# Tuning an antibody against COP9 signalosome subunit 3

The target is COP9 signalosome complex subunit 3 (csn3) from Dictyostelium discoideum.

Target sequence: AFKKYKKAIEAFKFVITAPASALSAITVEAYKKYLIVYLIQFGSVQHFPKCTPAVVQRNIKSHCKPYTEFVQSFSNGNINDIMNKASSGAEFFQKDSNWGLVKLSIKSTYRRNIKKLTQTFMTLSINDIAEKVSLPKAKAEQFVLKMIEEGEIFATINQKDGMVTFDECFE

Starting antibody Fv, numbered sequentially along each chain: VH: EVQLVQSGAEVKKPGESLKISCKGSGYSFTDYWLGWVRQMPGKGLDWIGIIYPGDSDTYYSPSFQGQVTMSVDKSITTAYLQWNSLKASDTAMYYCAREDFFNYGYFDYWGQGTLVTVSS VL: DIQMTQSPSSLSASVGDRVTITCRASQGISSYLAWYQQKPEKAPKSLIYAASSLQSGVPSRFSGSGSGTDFTLTISSLQPEDFATYYCQQYNSYPLTFGQGTKLEIK

Backbone model:
């Protein structure tokens, strides 16, 4: 089952791409949410949906600067830079009632980075995982256990030596 | 502003039950782990465990597993620490503390503490 | 379990002194170390996280350093309100563990 965000993304795209002669507040709000939710869903940045009106493209960036800077930080892949951009924009995200989405995008980044490790390695210790994703050992283990429980990854943890063996699971 | 307000001091006898509370305000209660820390008279700090109010997920220190129960009522943004049968060795100050969102395991805000005295 | 050992257990100093308190972990904890200040009959107050990052509202005379197993808390010019007990805490592994404390007293 894929994430519930795909329907939300289509709804935001509908608002953003609607014919317009001027930038509306509804469009600005939809774009802010679109950027973050797209990032949560796909782990990548898409700045404008296809057929976004020119007036929107020209005028919207000045209204969404903390958001575009935040999602841009994902292109460089550095979790510390992502956290810095989240922190520097926190007042704006809170004022917009979008701080919850920003926090979800940060959690999804850790999960995505852990998932990438399962595609690269056959086994890793919890210490190795923690170091590679920049988390305390205890929290890396929590993420791995939760991801196994939710079926996001398929792995076995050997509690004796702390080794995680990654399994494959298909449809 | 973030506040953690704990219930008042308790004087109890061995064998009695007790439930103390920690009410969080000024932040999204369900988004942050909440920890419990014990300080015996004249001693240092002992981590009891943490609970996530969002789904009630818990982690206990092995020293406290089975001896206390952590719980939450998220509708009133309140966490609880509970004993079924107190012992004299449970006499201590008990703190709740909020885990920082970015620094997992670090406590950025602390309650004022609840003094529990257990004596015959 | 990761044992945290503070040194010294107590320390006498005068206002204006530079004070250094050390904390050693029994295993590597990277930089997942915090420092707390506790005054008598008060809750702990958060000072430093990630070994060297100052908590908001904490005076700049407090600083932290170290990584791995050896960490220090430094107060560059001691003020009257700094007389307290200081605890380090590791947050790399469960159970979370604290040092035994360092009591800083007026000379």
């Amino acid at each position: 089952a894929f994430k519930k965000y795909k329907k939300a993304i289509e709804a935001f795209k509908f608002v953003i791409t609607a014919p317009a002669s001027a930038l509306s507040a509804i469009t600005v709000e939809a774009y802010k949410k679109y950027l973050i939710v797209y990032l949560i869903q796909f782990g990548s940045v898409q700045h404008f949906p296809k057929c976004t009106p020119a007036v929107v493209q020209r005028n919207i960036k000045s209204h969404c600067k903390p958001y575009t800077e935040f999602v841009q930080s994902f292109s460089n892949g550095n979790i510390n830079d992502i956290m810095n951009k989240a922190s520097s924009g926190a007042e704006f995200f809170q004022k917009d009632s979008n701080w919850g989405l920003v926090k979800l995008s940060i959690k999804s980044t850790y999960r995505r980075n852990i998932k990438k490790l399962t595609q690269t390695f056959m086994t890793l210790s919890i210490n190795d995982i923690a170091e590679k994703v920049s988390l305390p050992k205890a929290k890396a283990e929590q993420f791995v256990l939760k991801m196994i429980e939710e079926g996001e990854i398929f792995a076995t943890i050997n509690q004796k030596d702390g080794m995680v063996t990654f399994d494959e699971c298909f449809e | 502003e973030v506040q953690l307000v704990q219930s008042g001091a308790e004087v109890k006898k061995p064998g009695e039950s007790l439930k103390i509370s920690c009410k969080g305000s000024g932040y999204s209660f369900t988004d942050y782990w909440l920890g419990w820390v014990r300080q015996m008279p004249g001693k240092g700090l002992d981590w009891i465990g943490i609970i996530y109010p969002g789904d009630s997920d818990t982690y206990y220190s092995p020293s406290f597993q089975g001896q206390v129960t952590m719980s939450v009522d998220k509708s009133i943004t309140t966490a609880y620490l509970q004993w079924n049968s107190l012992k004299a060795s449970d006499t201590a100050m008990y703190y709740c503390a909020r885990e920082d969102f970015f620094n997992y395991g670090y406590f950025d805000y602390w309650g004022q503490g609840t003094l529990v005295t257990v004596s015959s | 379990d990761i044992q945290m050992t503070q040194s010294p257990s107590s320390l006498s100093a005068s206002v204006g002194d530079r004070v250094t308190i050390t904390c050693r972990a029994s295993q590597g904890i990277s930089s997942y170390l915090a420092w707390y200040q506790q005054k008598p009959e008060k809750a702990p107050k958060s000072l430093i996280y990630a070994a060297s990052s100052l908590q908001s509202g904490v005076p700049s005379r407090f600083s932290g350093s170290g990584s791995g197993t050896d960490f220090t808390l430094t107060i560059s010019s001691l003020q009257p309100e700094d007389f307290a007990t200081y605890y380090c805490q590791q947050y790399n592994s469960y159970p979370l563990t604290f040092g035994q404390g360092t009591k800083l007293e007026i000379k």

The structures here are computed, so every effect on binding is a prediction rather than a measurement.

## Trial 1: Heavy-chain D57Y + light-chain Y32I

Heavy-chain Asp57 only grazes target Lys146, while light-chain Tyr32 rests against target Leu135 and Pro136 and hydrogen-bonds to the Leu135 backbone.

Replacing both is expected to reduce affinity sharply, so the starting antibody remains the working design. The mutant has no reliable binding pose. Isoleucine cannot supply the tyrosine's hydrogen bond, a plausible cause, though either mutation could be responsible.

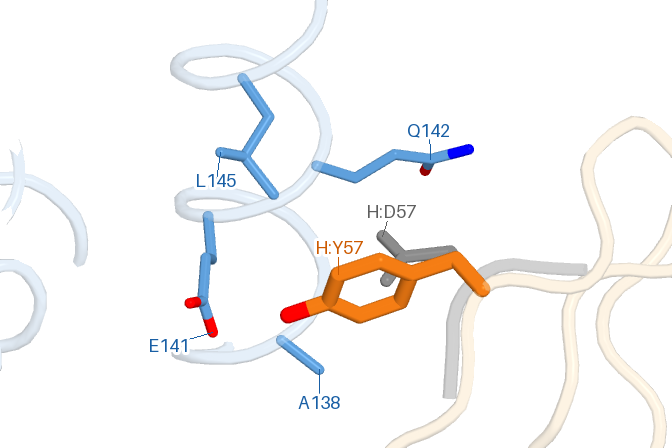
Heavy-chain D57Y near target Ala138, Glu141, Gln142 and Leu145, with the old side chain gray, the new one orange and target residues blue. Dashes in these pictures mark polar contacts in a single prediction; the text goes by what most predictions agree on, which may be fewer bonds.

## Trial 2: Heavy-chain D100T + N103D

Asp100 and Asn103 sit in the CDR-H3 loop, where neither keeps a steady contact with the target.

The modelled interaction gets much stronger, and this becomes the working design. Thr100 makes no lasting contact, but Asp103 forms a salt bridge with target Lys103 and a backbone hydrogen bond to target Lys139. Heavy-chain Phe101 gains packing against target Trp99 and Val102, while heavy-chain Asp31 trades its salt bridge with Lys103 for a hydrogen bond. Moving a negative charge along the loop probably suits this lysine-rich surface, although the mutations' contributions cannot be separated.

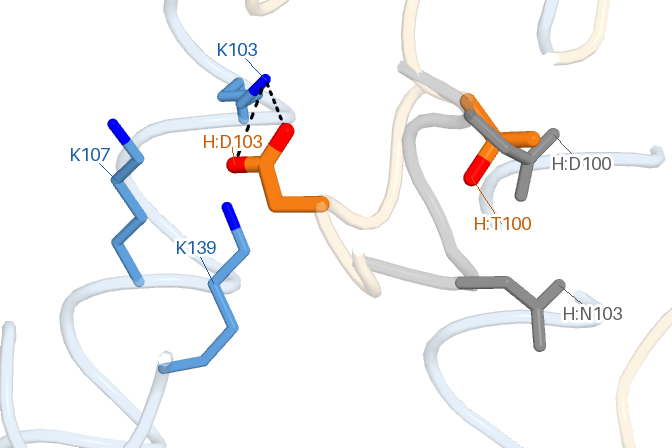
Heavy-chain D100T + N103D with target Lys103, Lys107 and Lys139.

## Trial 3: Heavy-chain G54Y + T100D

Neither Gly54, in CDR-H2, nor Thr100 touches the target consistently.

This pair ranks far worse and is dropped. No dependable pose emerges. A tyrosine may fit poorly where glycine was, or Asp100 may crowd too much negative charge beside heavy-chain Glu99.

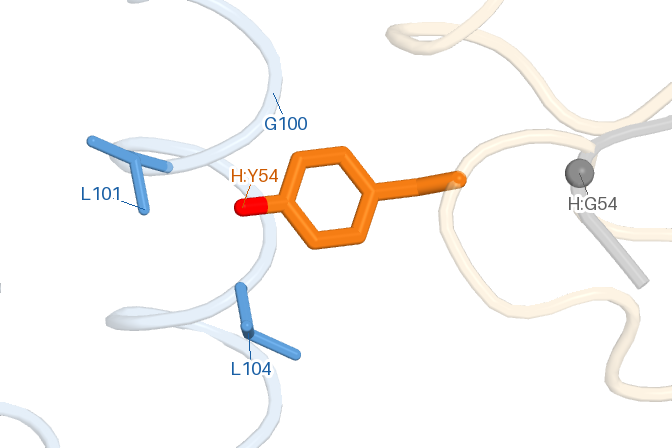
Heavy-chain G54Y with target Gly100, Leu101 and Leu104.

## Trial 4: Heavy-chain E99L + light-chain L96Y

Heavy-chain Glu99 forms a salt bridge with target Lys139. Light-chain Leu96, in CDR-L3, has no steady target partner.

The modelled interaction gets weaker, and the working design stays. Leu99 loses the salt bridge, and Tyr96 merely brushes target Ala138. The antibody shifts, bringing heavy-chain Asp31 against target Trp99 and breaking the salt bridge between heavy-chain Asp57 and target Lys146. With no acid at heavy-chain position 99 or 100, the loop may seat differently.

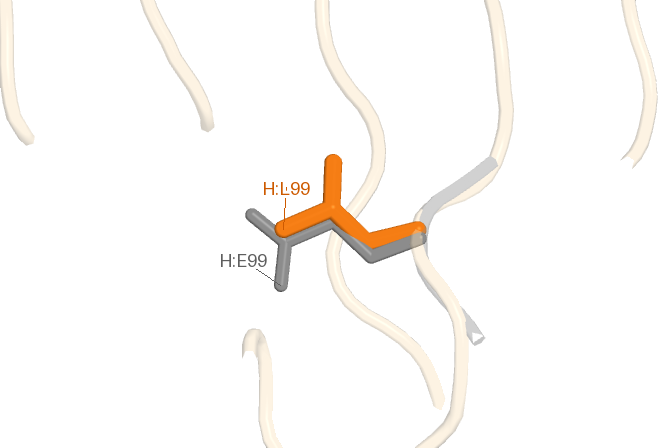
Heavy-chain E99L, with no target residue close enough to draw.

## Trial 5: Heavy-chain Y32L + F101E + light-chain Y94N

Heavy-chain Tyr32 hydrogen-bonds to target Trp99, and Phe101 lies against target Trp99, Val102 and Lys103. Light-chain Tyr94 packs against target Ala138 and Gln142, with hydrogen bonds to Lys139 and Gln142.

Together the mutations are expected to reduce affinity greatly, and none is kept. Leu32 loses contact, and Asn94 hardly reaches the target. Glu101 gains a salt bridge with target Lys103, but heavy-chain Asp103 loses its own. Exchanging one charge pair for another seems poor compensation for the lost aromatic contacts.

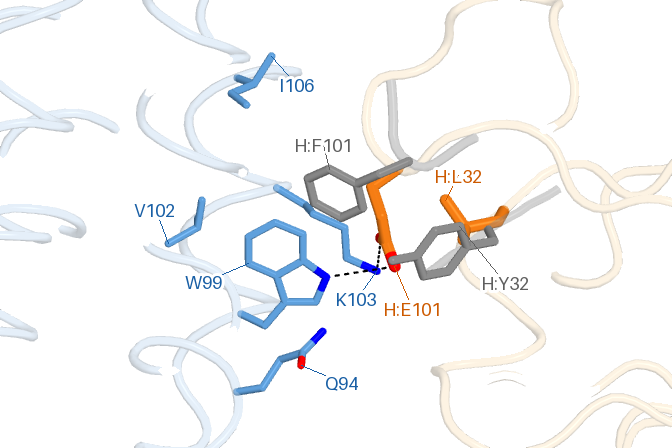
Heavy-chain Y32L + F101E with target Gln94, Trp99, Val102, Lys103 and Ile106.

## Trial 6: Heavy-chain T100D + light-chain L96Y

Heavy-chain Thr100 and light-chain Leu96 both lack stable target contacts.

The variant ranks far worse and is set aside. Asp100 skims target Lys103, and Tyr96 skims target Ala138 and Lys139. Packing rearranges elsewhere, with heavy-chain Tyr59 leaving target Gln142 and heavy-chain Phe101 leaving target Val102. As in trial 3, adjacent acids at heavy-chain positions 99 and 100 are a possible cause.

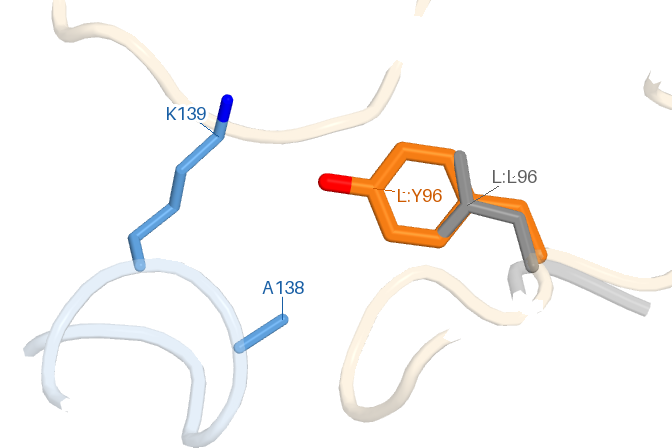
Light-chain L96Y with target Ala138 and Lys139.

## Trial 7: Light-chain L96E

Leu96, which has no regular contact with the target, gives way to a negatively charged glutamate.

This mutation is expected to enhance affinity and joins the working design. Glu96 makes no steady contact either, but heavy-chain Asp55 gains a salt bridge with target Lys146, and heavy-chain Phe101 reaches target Ile106. Heavy-chain Tyr104 loses its hydrogen bond to target Tyr110. The benefit looks indirect, perhaps through longer-range attraction to the target's lysines.

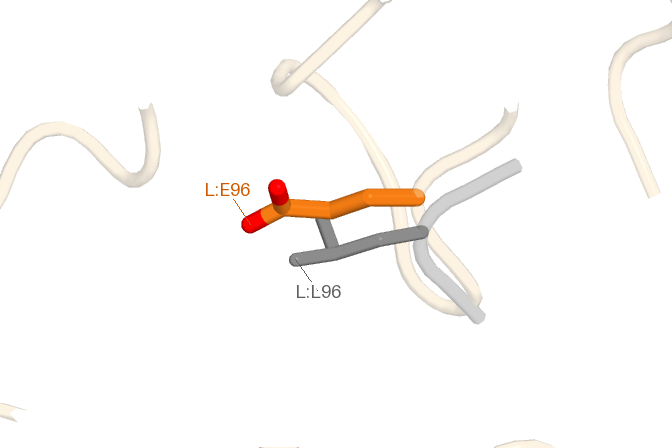
Light-chain L96E, with no target residue near enough to show.

## Trial 8: Heavy-chain F101M + D103E + light-chain Y94L

Heavy-chain Phe101 covers target Trp99, Val102, Lys103 and Ile106, and heavy-chain Asp103 pairs with that same lysine. Light-chain Tyr94 engages target Ala138, Lys139 and Gln142.

The modelled interaction gets much weaker, so the mutations are discarded. Without a trustworthy pose, new contacts cannot be read. Leucine lacks Tyr94's hydrogen-bonding hydroxyl, but losing the Phe101 ring or lengthening Asp103 could also matter.

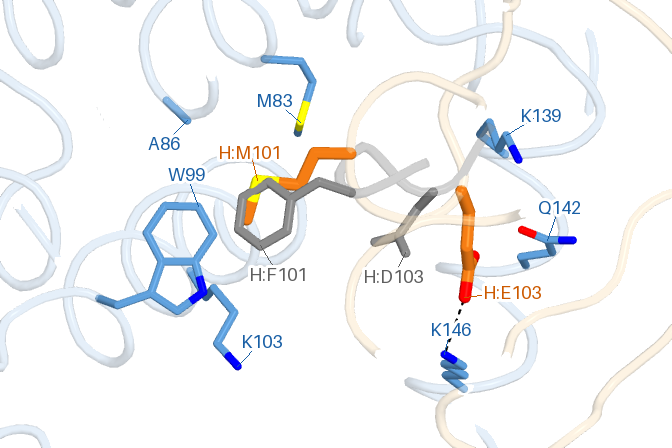
Heavy-chain F101M + D103E with target residues including Met83, Trp99, Lys103 and Lys139.

## Trial 9: Heavy-chain E99L + T100D + light-chain E96Y

Of the residues replaced, only heavy-chain Glu99 has a steady contact, its salt bridge with target Lys139.

Predicted affinity is essentially unchanged, and the working design stays. Leu99 and Asp100 have no lasting target partners, and Tyr96 just grazes Lys139. Yet with Tyr96 present, E99L and T100D each ranked worse separately, in trials 4 and 6. They appear to compensate for each other, perhaps by leaving a single acid across the two positions.

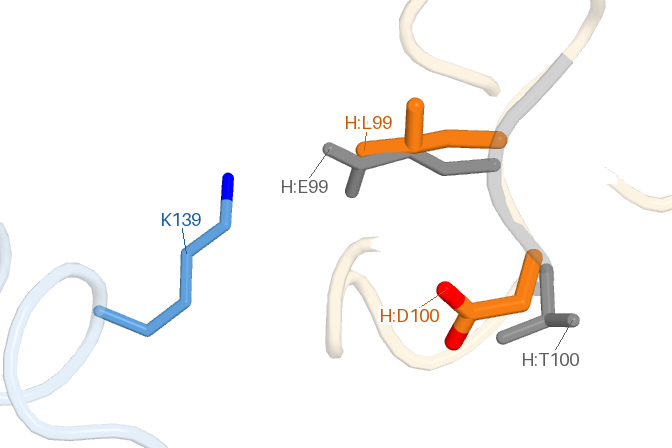
Heavy-chain E99L + T100D with target Lys139.

## Trial 10: Heavy-chain E99L + T100D + light-chain E96L

Heavy-chain Glu99, the partner of target Lys139, again changes along with Thr100, while light-chain Glu96 returns to leucine. Neither Thr100 nor Glu96 holds a target contact.

This combination ranks slightly better and becomes the working design. None of the new residues touches the target steadily. Heavy-chain Asp103 adds a salt bridge with target Lys107, and heavy-chain Tyr104 regains its hydrogen bond to target Tyr110. In exchange, heavy-chain Tyr52 and Asp55 let go of target Lys107 and Lys146, respectively, which may explain the small margin. Only light-chain position 96 differs from trial 9, suggesting a mild preference for leucine over tyrosine.

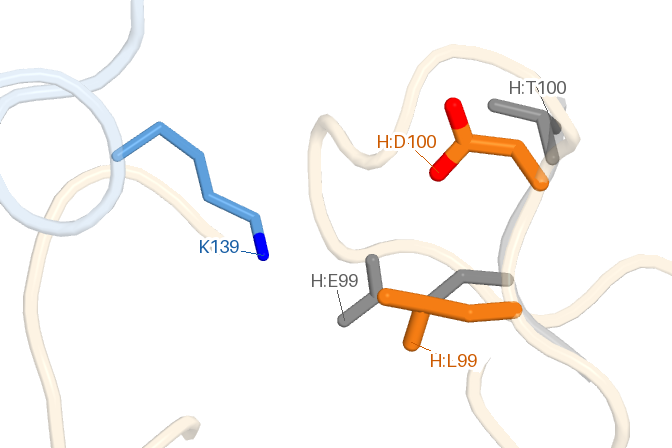
Heavy-chain E99L + T100D beside target Lys139.

## Trial 11: Heavy-chain F101D + F102M

Phe101 sits against target Trp99, Val102 and Lys103, and Phe102 against target Met83, Ala86 and Ile106.

The variant ranks about the same and is not adopted. Asp101 still meets Trp99 and hydrogen-bonds to target Ser87, while Met102 covers Met83, Trp99 and Ile106. Methionine probably preserves enough hydrophobic packing, and new contacts from heavy-chain Ser28 to target Gln94 may help offset the lost rings.

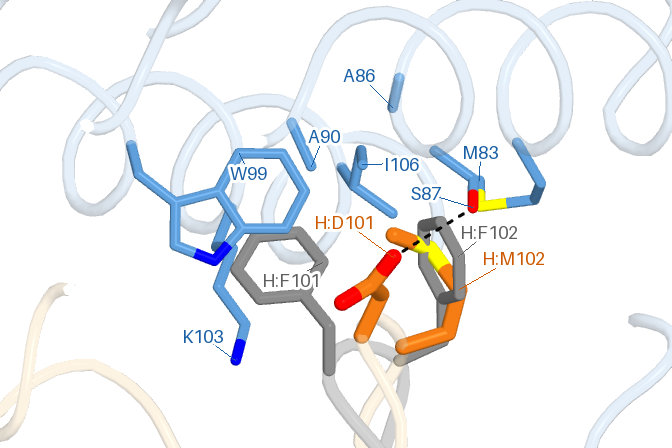
Heavy-chain F101D + F102M with target residues including Met83, Ser87, Trp99 and Ile106.

## Trial 12: Heavy-chain L99E + Y106A + Y109I

Leu99, Tyr106 and Tyr109 all belong to CDR-H3, and none has a persistent target contact.

A large reduction in affinity is expected, and the working design is retained. The drop comes even though Glu99 recovers its salt bridge with target Lys139, so the contacts do not explain it. The tyrosines may support the loop's shape, or Glu99 beside heavy-chain Asp100 may again be unfavorable.

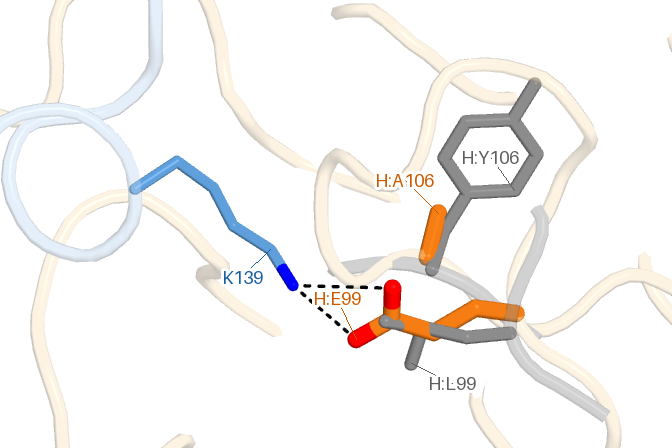
Heavy-chain L99E + Y106A with target Lys139.

## Trial 13: Heavy-chain D100T

Asp100, with no steady target partner, becomes a neutral threonine, this time next to heavy-chain Leu99.

The modelled interaction gets far weaker, so Asp100 stays. Thr100 only brushes target Met83. The antibody shifts, and heavy-chain Asp31 loses its hydrogen bonds to target Gly100 and Lys103, as does heavy-chain Tyr32 to target Trp99. Trial 4 also paired Leu99 with Thr100 and also shifted, suggesting that an acid here helps position the loop.

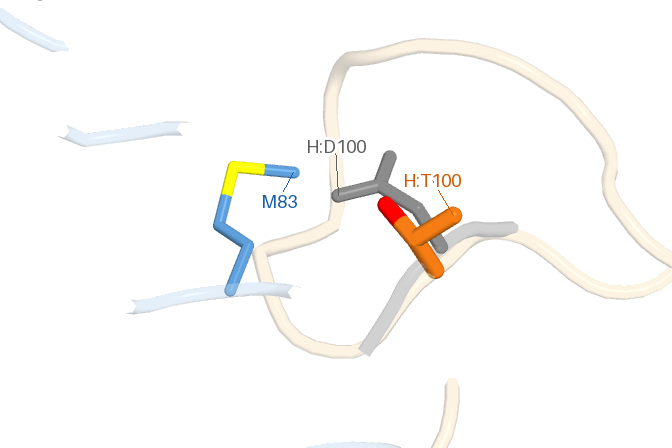
Heavy-chain D100T with target Met83.

## Trial 14: Heavy-chain L34I

Leu34 lies in CDR-H1 and makes no sustained contact with the target.

Predicted affinity holds about level, and leucine is kept. Ile34 also stays off the target. Heavy-chain Asp103 gains a salt bridge with target Lys139, while heavy-chain Phe102 slips off target Ala86. A similar hydrophobic side chain probably fills the same structural role.

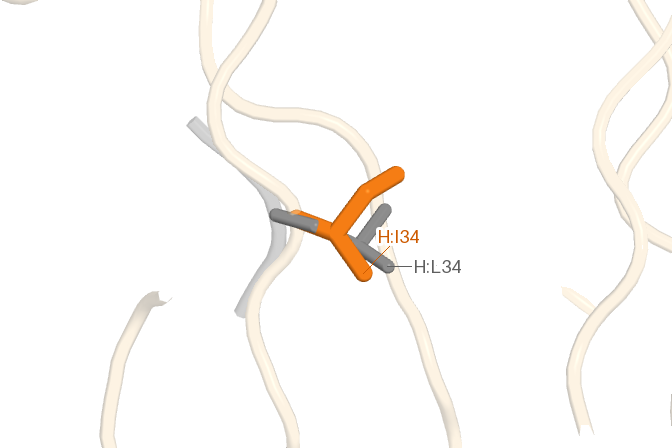
Heavy-chain L34I, with no target residue within drawing distance.

## The final design and what the target wants

The best design comes from trial 10 and ranks far better than the start, with a confidently modelled interface. After the reversions, its only net mutations are heavy-chain E99L + N103D.

Final sequence: VH: EVQLVQSGAEVKKPGESLKISCKGSGYSFTDYWLGWVRQMPGKGLDWIGIIYPGDSDTYYSPSFQGQVTMSVDKSITTAYLQWNSLKASDTAMYYCARLDFFDYGYFDYWGQGTLVTVSS VL: DIQMTQSPSSLSASVGDRVTITCRASQGISSYLAWYQQKPEKAPKSLIYAASSLQSGVPSRFSGSGSGTDFTLTISSLQPEDFATYYCQQYNSYPLTFGQGTKLEIK

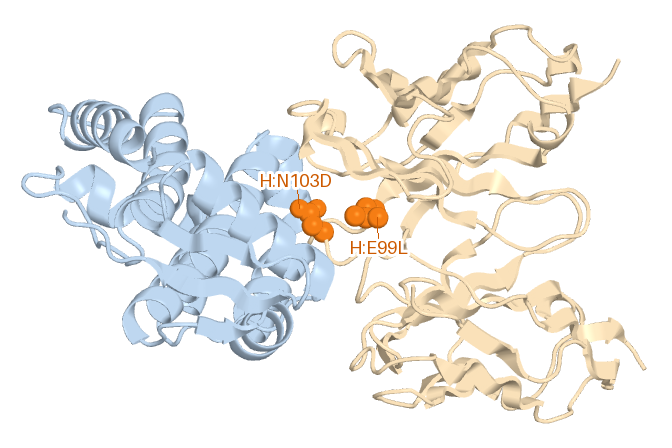
The final complex, with the target pale blue, the antibody pale orange and side chains that differ from the start as orange spheres.

The predictions favor well-placed acids facing the target's lysines: heavy-chain Asp103 at Lys103 and Lys107, and heavy-chain Asp57 at Lys146. They also favor exactly one acid across heavy-chain positions 99 and 100, either Leu99 with Asp100 or Glu99 with Thr100.

Heavy-chain Phe101 and Phe102 cover the target's hydrophobic patch around Met83, Trp99 and Ile106, although Asp101 with Met102 ranks similarly. Tyrosines suit the sites that combine packing with hydrogen bonding: heavy-chain Tyr32 at target Trp99, heavy-chain Tyr104 and light-chain Tyr32 around target Leu135 and Pro136, and light-chain Tyr94 at target Ala138 and Gln142.

The predictions disfavor acids at both or neither of heavy-chain positions 99 and 100. They also argue for keeping light-chain Tyr32 and Tyr94 and heavy-chain Tyr32, Tyr106 and Tyr109. Every variant that replaced any of these ranks far worse, though none was changed alone.